Shaping a nanobody against a DUF4258 domain-containing protein

The surface this nanobody covers is made of short helices, strand segments and loops, with hydrophobic side chains lying among charged ones. It belongs to a DUF4258 domain-containing protein. Every structure and binding outcome here is computed, and none is measured.

Target sequence: MRIQSNLKPRDYTEKEVCRIINPKQRDLYIKHRVFPIDMYPSVTDDGKDIIVYIFLIEETKELFLQWLNHTLE

Starting nanobody: DVQLVESGGGSVQAGGSLRLSCAASGKISDIFVMGWFRQAPGKEREGVAAGYRLSGGTYYADSVKGRFTVSLDNAENTVYLQMNSLKPEDTALYYCAAIRQGNSEDDGRDRVDYWGQGTQVTVSS

Computed backbone of the complex, before any changes:
Amino acid sequence: MRIQSNLKPRDYTEKEVCRIINPKQRDLYIKHRVFPIDMYPSVTDDGKDIIVYIFLIEETKELFLQWLNHTLE
Amino acid sequence: DVQLVESGGGSVQAGGSLRLSCAASGKISDIFVMGWFRQAPGKEREGVAAGYRLSGGTYYADSVKGRFTVSLDNAENTVYLQMNSLKPEDTALYYCAAIRQGNSEDDGRDRVDYWGQGTQVTVSS
């Protein structure tokens, strides 16, 4: 039996996406059925290893303001 | 670091317009989103409008959609808030906000990386 993936990766431009590294923000987006289209390892300026999650801005724009307002549940 | 300086606040009668400006300086290369929050007396600070610096995408609180317009001038590192059809309910201290790429992992209350000092907007009936 094959299980259908929720992930729909695609090519993107830098203008289409936002980069999310906050795990709580990522998990809340996924809870609302908004999934990343890409992810990759990176390093912050101060040398910390992180994973960058790429989300489409069009899919996250309303959730982002709710996140900032502490109303995203 | 980053400094945000707001201007353009003031008093206006209901139905009037004001335009807020916020100039960013310092280490601004990492600033991903700029926007506006407001806090009325006795209420919690709330996000009003925000814009993505690279894409130009914008977001608005439901209470201001159709009346407020956020815009960014990347050459001047300035974000604007055009406020039209102002209501007494819009009276608040308005803060400029900036959010970096690679936002903090802290799950505390402050998800904005940099705040301005605020500019007062007063709308009389």
């Amino acid at each position: 039996m094959r299980i259908q993936s929720n992930l729909k990766p695609r090519d993107y431009t830098e203008k289409e996406v936002c980069r999310i590294i906050n795990p709580k923000q990522r998990d809340l987006y996924i809870k609302h059925r908004v999934f990343p289209i890409d992810m990759y390892p990176s390093v912050t300026d101060d040398g910390k290893d992180i994973i960058v999650y790429i989300f489409l801005i069009e899919e996250t724009k309303e959730l982002f303001l709710q996140w900032l307002n502490h109303t995203l549940e | 670091d980053v400094q945000l300086v707001e201007s353009g606040g003031g008093s206006v009668q209901a139905g009037g317009s004001l335009r807020l400006s916020c100039a960013a300086s310092g280490k601004i290369s990492d600033i991903f989103v700029m926007g506006w929050f407001r806090q009325a007396p006795g209420k919690e600070r709330e996000g009003v409008a925000a814009g993505y610096r690279l894409s130009g995408g914008t977001y608005y609180a439901d209470s201001v959609k159709g009346r407020f317009t956020v815009s960014l001038d990347n050459a001047e590192n300035t974000v604007y808030l055009q406020m039209n059809s102002l209501k007494p309910e819009d009276t608040a201290l308005y803060y400029c906000a900036a959010i970096r790429q690679g936002n903090s992992e802290d799950d505390g209350r402050d998800r904005v990386d940099y705040w301005g000092q605020g500019t007062q907007v007063t709308v009389s009936s």

Numbering is sequential along each chain. Each variant is built on and compared with the template, the best design so far. The first template is the starting nanobody, which the model cannot place confidently, so its residues have no reliable contacts.

What does D30→E do in the binder's CDR1? Predicted affinity stays about the same. The longer side chain keeps the negative charge, and the pose remains uncertain.

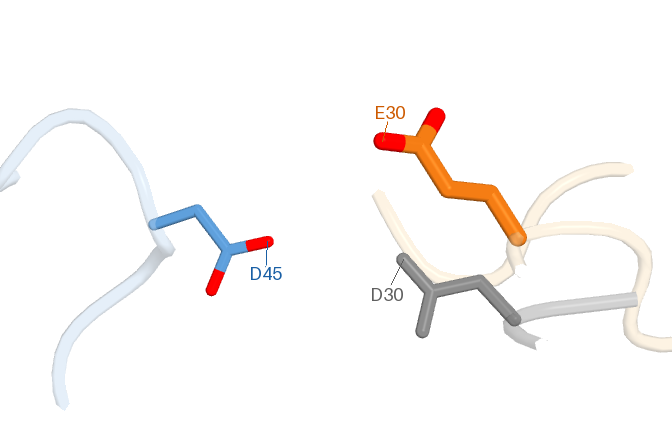
D30→E near target D45, with the old side chain gray, the new one orange and target residues blue. Dashes in these pictures mark polar contacts in a single prediction; some don't hold up in repeat predictions, and the text doesn't count them.

How does S55→Q fare in CDR2? The calculation has no real preference. The glutamine rests against target K15 and I57, but these contacts bring no evident gain.

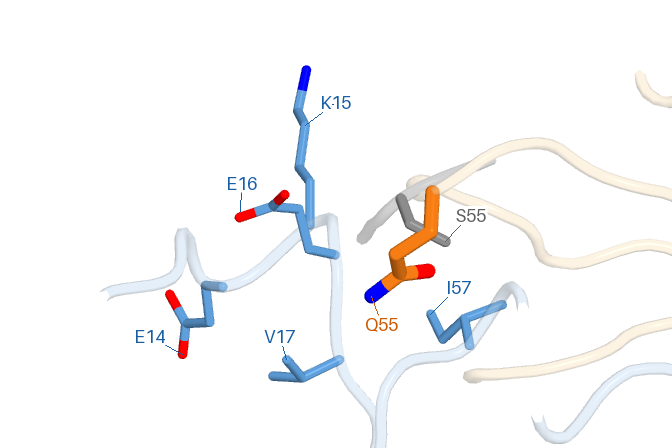
S55→Q with target E14, K15, E16, V17 and I57.

What if CDR1 trades an aromatic ring for a positive charge, with F32→R? By the model, binding is about as likely as before. The arginine lies close to target R19, a pairing of like charges that seems to offer nothing.

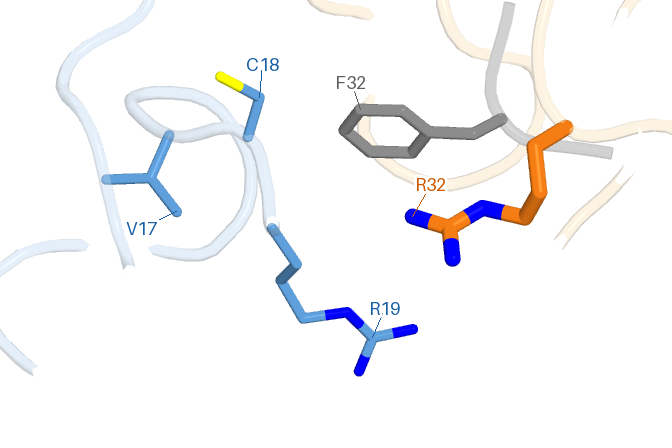
F32→R with target V17, C18 and R19.

How does the model treat S104→L in CDR3? Predicted affinity hardly moves. Leucine meets target I21, K48 and I50, a chemically reasonable setting for it, yet the template stays.

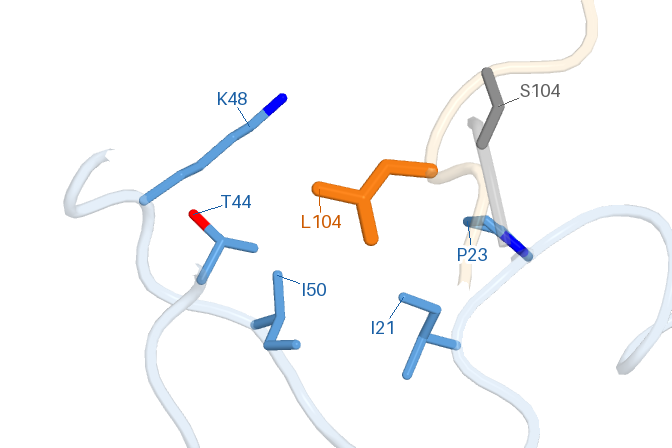
S104→L with target I21, P23, T44, K48 and I50.

What comes of a larger side chain in CDR2, L54→W? The variant is neither favored nor disfavored. The tryptophan only grazes target K15, so its extra surface appears to go unused.

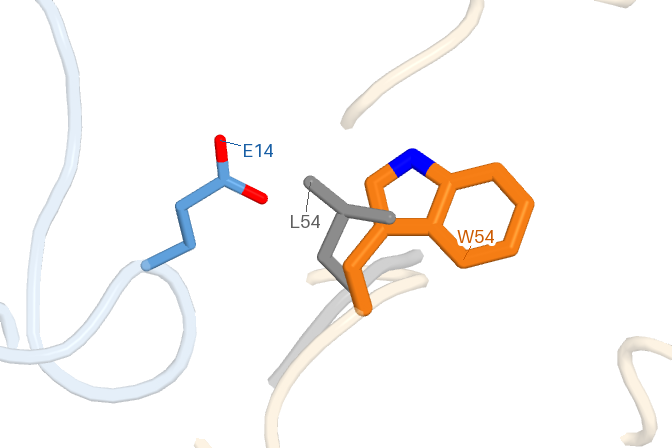
L54→W beside target E14.

And what of F32→W in CDR1? Again, predicted affinity is essentially level. The ring lies against target R19, as aromatic rings often do with arginine, to no clear benefit.

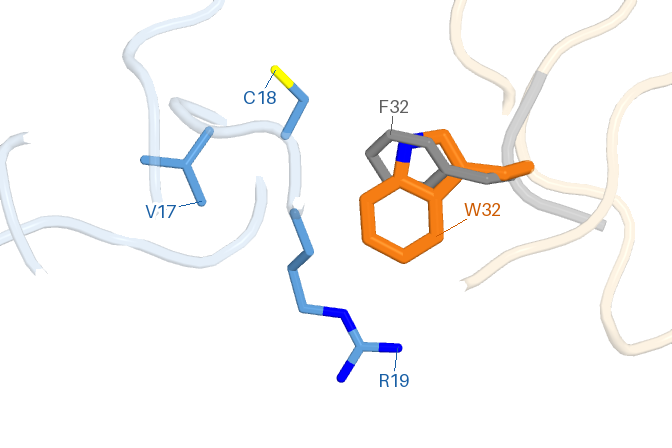
F32→W with target V17, C18 and R19.

What happens when Y52→N in CDR2 joins D107→S, D110→M and R111→Y in CDR3? The calculation disfavors the combination. It removes an aromatic ring and three charges, but with no dependable pose, the loss cannot be traced to any one of them.

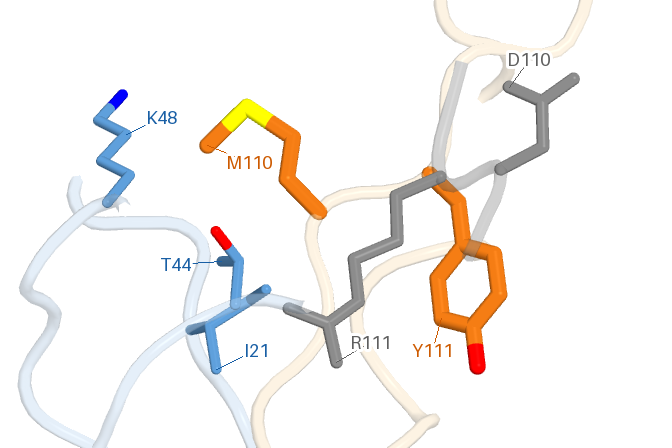
R111→Y and D110→M with target I21, T44 and K48, the old binder laid onto the new pose.

How do R109→G and D110→L, neighbors in CDR3, act together? This variant is less likely to bind, by the model. Its placement is uncertain too, leaving no contacts to explain the result.

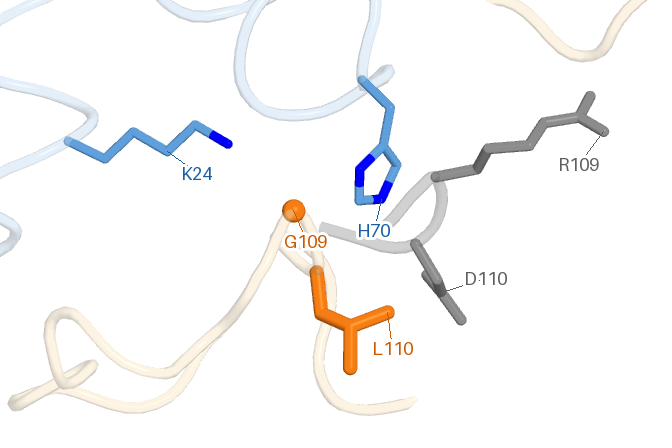
R109→G and D110→L with target K24 and H70, the old binder laid onto the new pose.

What about two aliphatic replacements, F32→L in CDR1 and L54→I in CDR2? Predicted affinity is little changed. The model still cannot settle on a pose, and the starting nanobody remains the template.

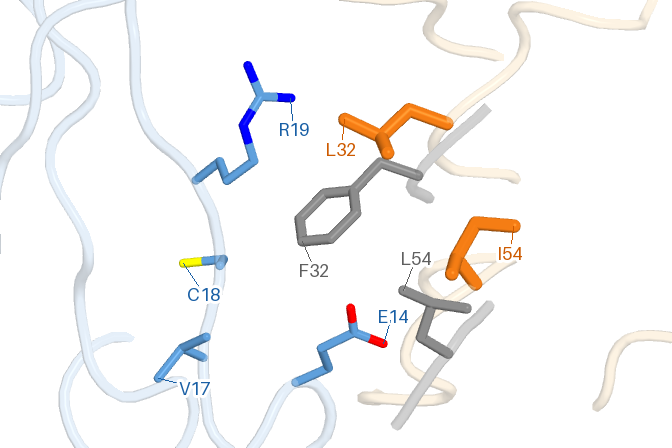
L54→I and F32→L with target E14, V17, C18 and R19.

What follows from pairing V33→A in CDR1 with E105→Y in CDR3? Predicted affinity increases, and this variant becomes the template. The nanobody now has a defined pose, with A33 against target F64 and Y105 brushing target N22. A smaller residue may let F64 approach, or losing the glutamate's charge may help, but the two effects cannot be separated.

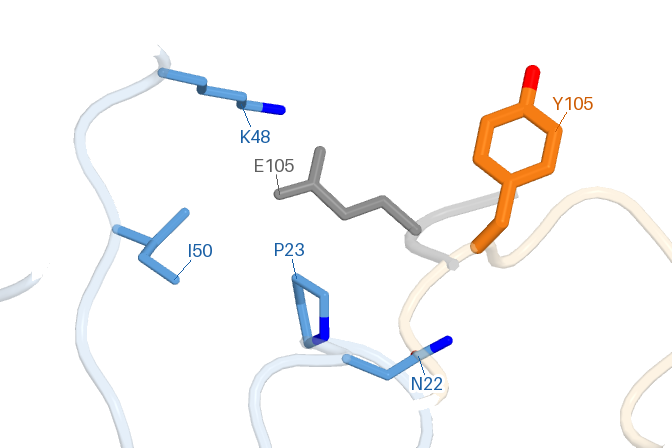
E105→Y with target N22, P23, K48 and I50.

What is the effect of D110→Y, at a CDR3 residue with no lasting target contact? The calculation strongly disfavors it, and the pose becomes uncertain. D110 may help hold the loop in shape, which would also fit the poorer variants carrying methionine or leucine here.

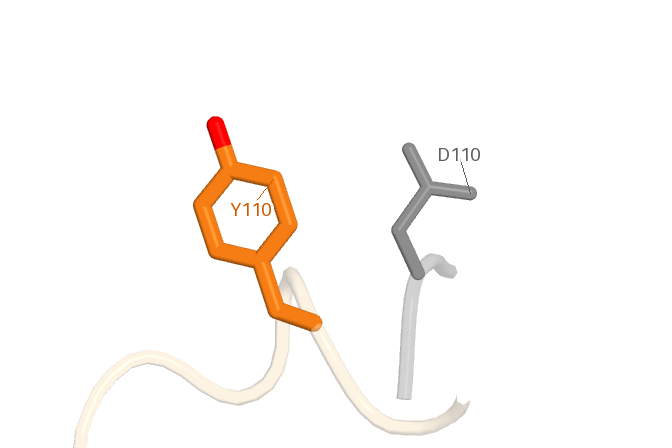
D110→Y, with no target residue near enough to draw.

How does the design respond to Y52→R, D106→T, R109→L and R111→S? In the template, Y52 lies on target I57 and F64, while D106 and R109 just reach target N22 and H70, respectively. R111 rests on target W67, L68 and H70 and hydrogen-bonds to H70 and the W67 backbone, though it is near the like charge of target K24. Predicted affinity decreases sharply, and no reliable pose remains. Losing the Y52 ring or the R111 contacts could be responsible, although no mutation is isolated.

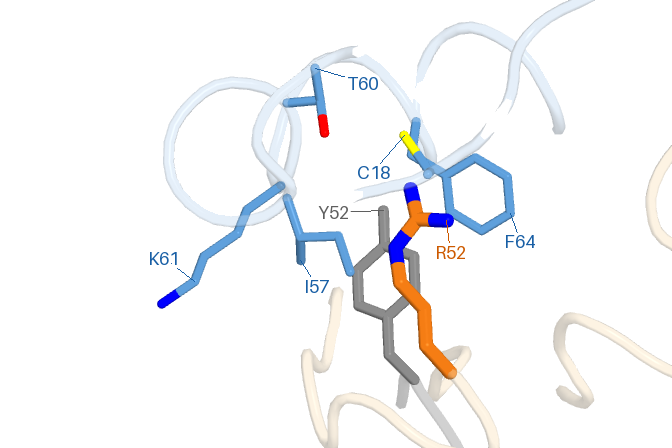
Y52→R with target C18, I57, T60, K61 and F64.

What does R111→G do alone, removing the side chain that meets target W67, L68 and H70? By the model, binding becomes less likely, and the pose is again doubtful. The arginine's packing and hydrogen bonds probably outweigh any repulsion from target K24, though glycine may also loosen the loop.

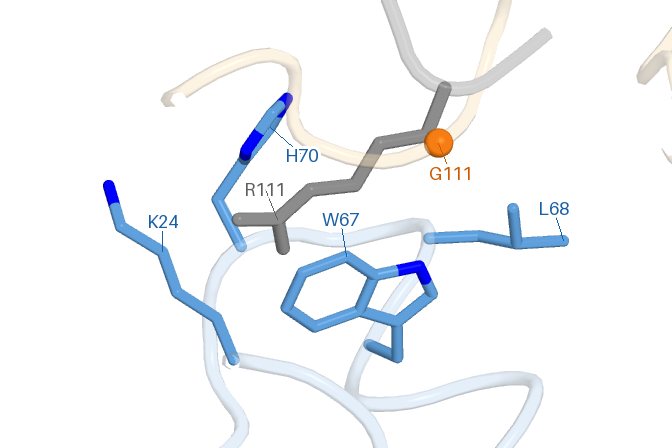
R111→G with target K24, W67, L68 and H70.

What results from G57→T in CDR2 with I99→L, R100→K and S104→D in CDR3? Beforehand, binder G57 and R100 have no consistent contact, I99 touches target L68, and S104 makes a backbone hydrogen bond with target N22. The calculation strongly favors this variant, and all four mutations enter the template.

Binder T57 now meets target I57, and L99 reaches target F64 as well as L68. K100 stays clear of the target, and D104 only skims target I21 and N22. Elsewhere, binder Y52, S55 and Y59 gain contacts with target C18, K15 and E62, respectively, while binder F32 leaves target C18 and I57. Fuller coverage of the hydrophobic patch is a plausible reason for the gain, but the credit belongs to the group.

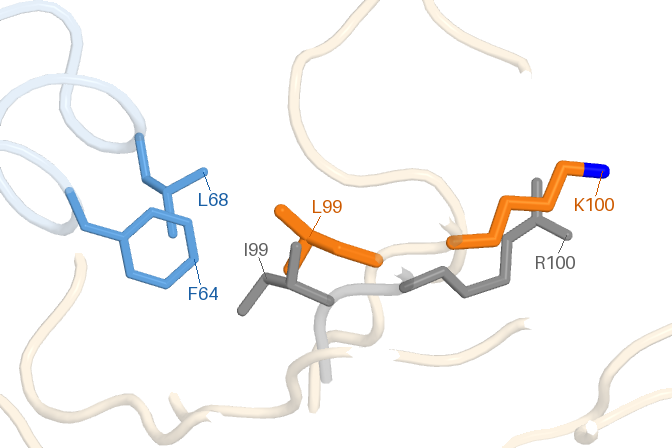
I99→L and R100→K with target F64 and L68.

What does G108→S change, at a CDR3 position that makes no steady contact with the target? Predicted affinity increases, and the mutation is carried forward. The serine does not engage the target either, but binder D104 forms a backbone hydrogen bond with target N22, and binder Y105 settles against target I21 and hydrogen-bonds to target D46. Serine is less flexible than glycine and may steady the loop so that these neighbors fit.

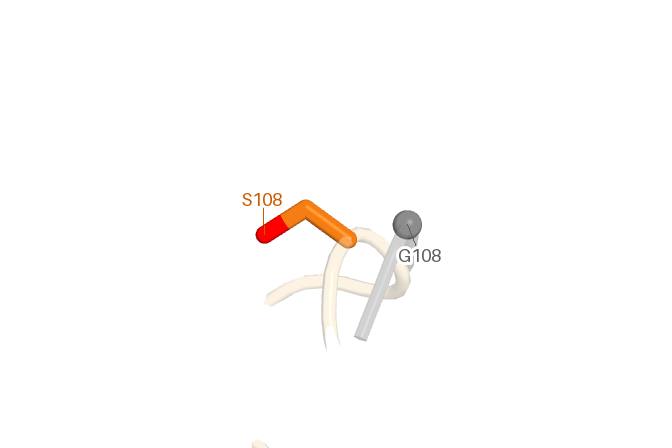
G108→S, with no target residue near enough to draw.

How do G102→L, D106→N, D107→S and R111→H play out in CDR3? G102 lightly touches target I21 and T44, D106 grazes target N22, D107 forms a salt bridge with target K24, and R111 packs and hydrogen-bonds at target W67 and H70. The variant is far less likely to bind, by the model, and loses its defined pose. Removing the salt bridge and shortening residue 111 are likely contributors, though the individual costs are unknown.

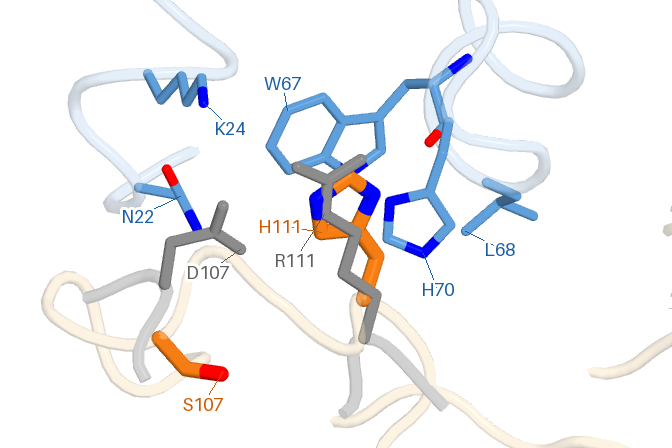
R111→H and D107→S with target N22, K24, W67, L68 and H70.

What about Y59→W, where the binder's CDR2 tyrosine lies across target K61, F64 and L65? Predicted affinity decreases steeply. The tryptophan keeps K61 and L65 and adds a hydrogen bond to the K61 backbone, but neither it nor binder A33 now touches F64. The bulkier ring probably shifts the nanobody off this hydrophobic residue, at a cost the new bond cannot repay.

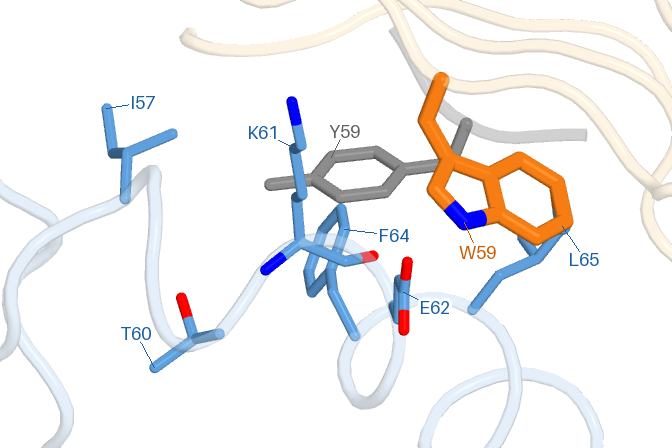
Y59→W with target I57, T60, K61, E62, F64 and L65.

The best design overall carries V33→A, G57→T, I99→L, R100→K, S104→D, E105→Y and G108→S. The calculation favors it strongly over the start and places it on the target with confidence.

Final nanobody: DVQLVESGGGSVQAGGSLRLSCAASGKISDIFAMGWFRQAPGKEREGVAAGYRLSGTTYYADSVKGRFTVSLDNAENTVYLQMNSLKPEDTALYYCAALKQGNDYDDSRDRVDYWGQGTQVTVSS

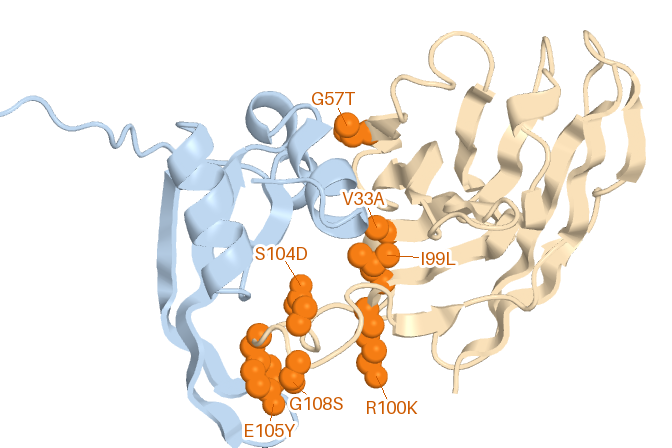
The whole final complex, with the target pale blue, the binder pale orange and side chains that differ from the start as orange spheres.

What does this target want from a binder? The predictions favor close hydrophobic coverage of target I57, F64, L65 and L68. Target F64 is central, surrounded by the binder's aromatic F32, Y52 and Y59, small A33 and aliphatic L99. Binder T57 covers target I57, and framework F37 meets target L68.

In CDR3, the predictions favor arginine at 111 to pack and hydrogen-bond at target W67 and H70, and serine over glycine at 108. The preferred design also has an acidic residue at 107 facing target K24, and a tyrosine at 105 that lies on target I21, T44, K48 and I50 while bonding to D46. Those two were never changed alone, so their support is weaker.

The predictions argue against enlarging binder Y59 to tryptophan, stripping away R111, or putting a bulky uncharged residue in place of D110. The mutations at binder positions 30, 32, 54 and 55 make little difference, but they were tried only on a poorly placed template, so tolerance there in the final design is unknown.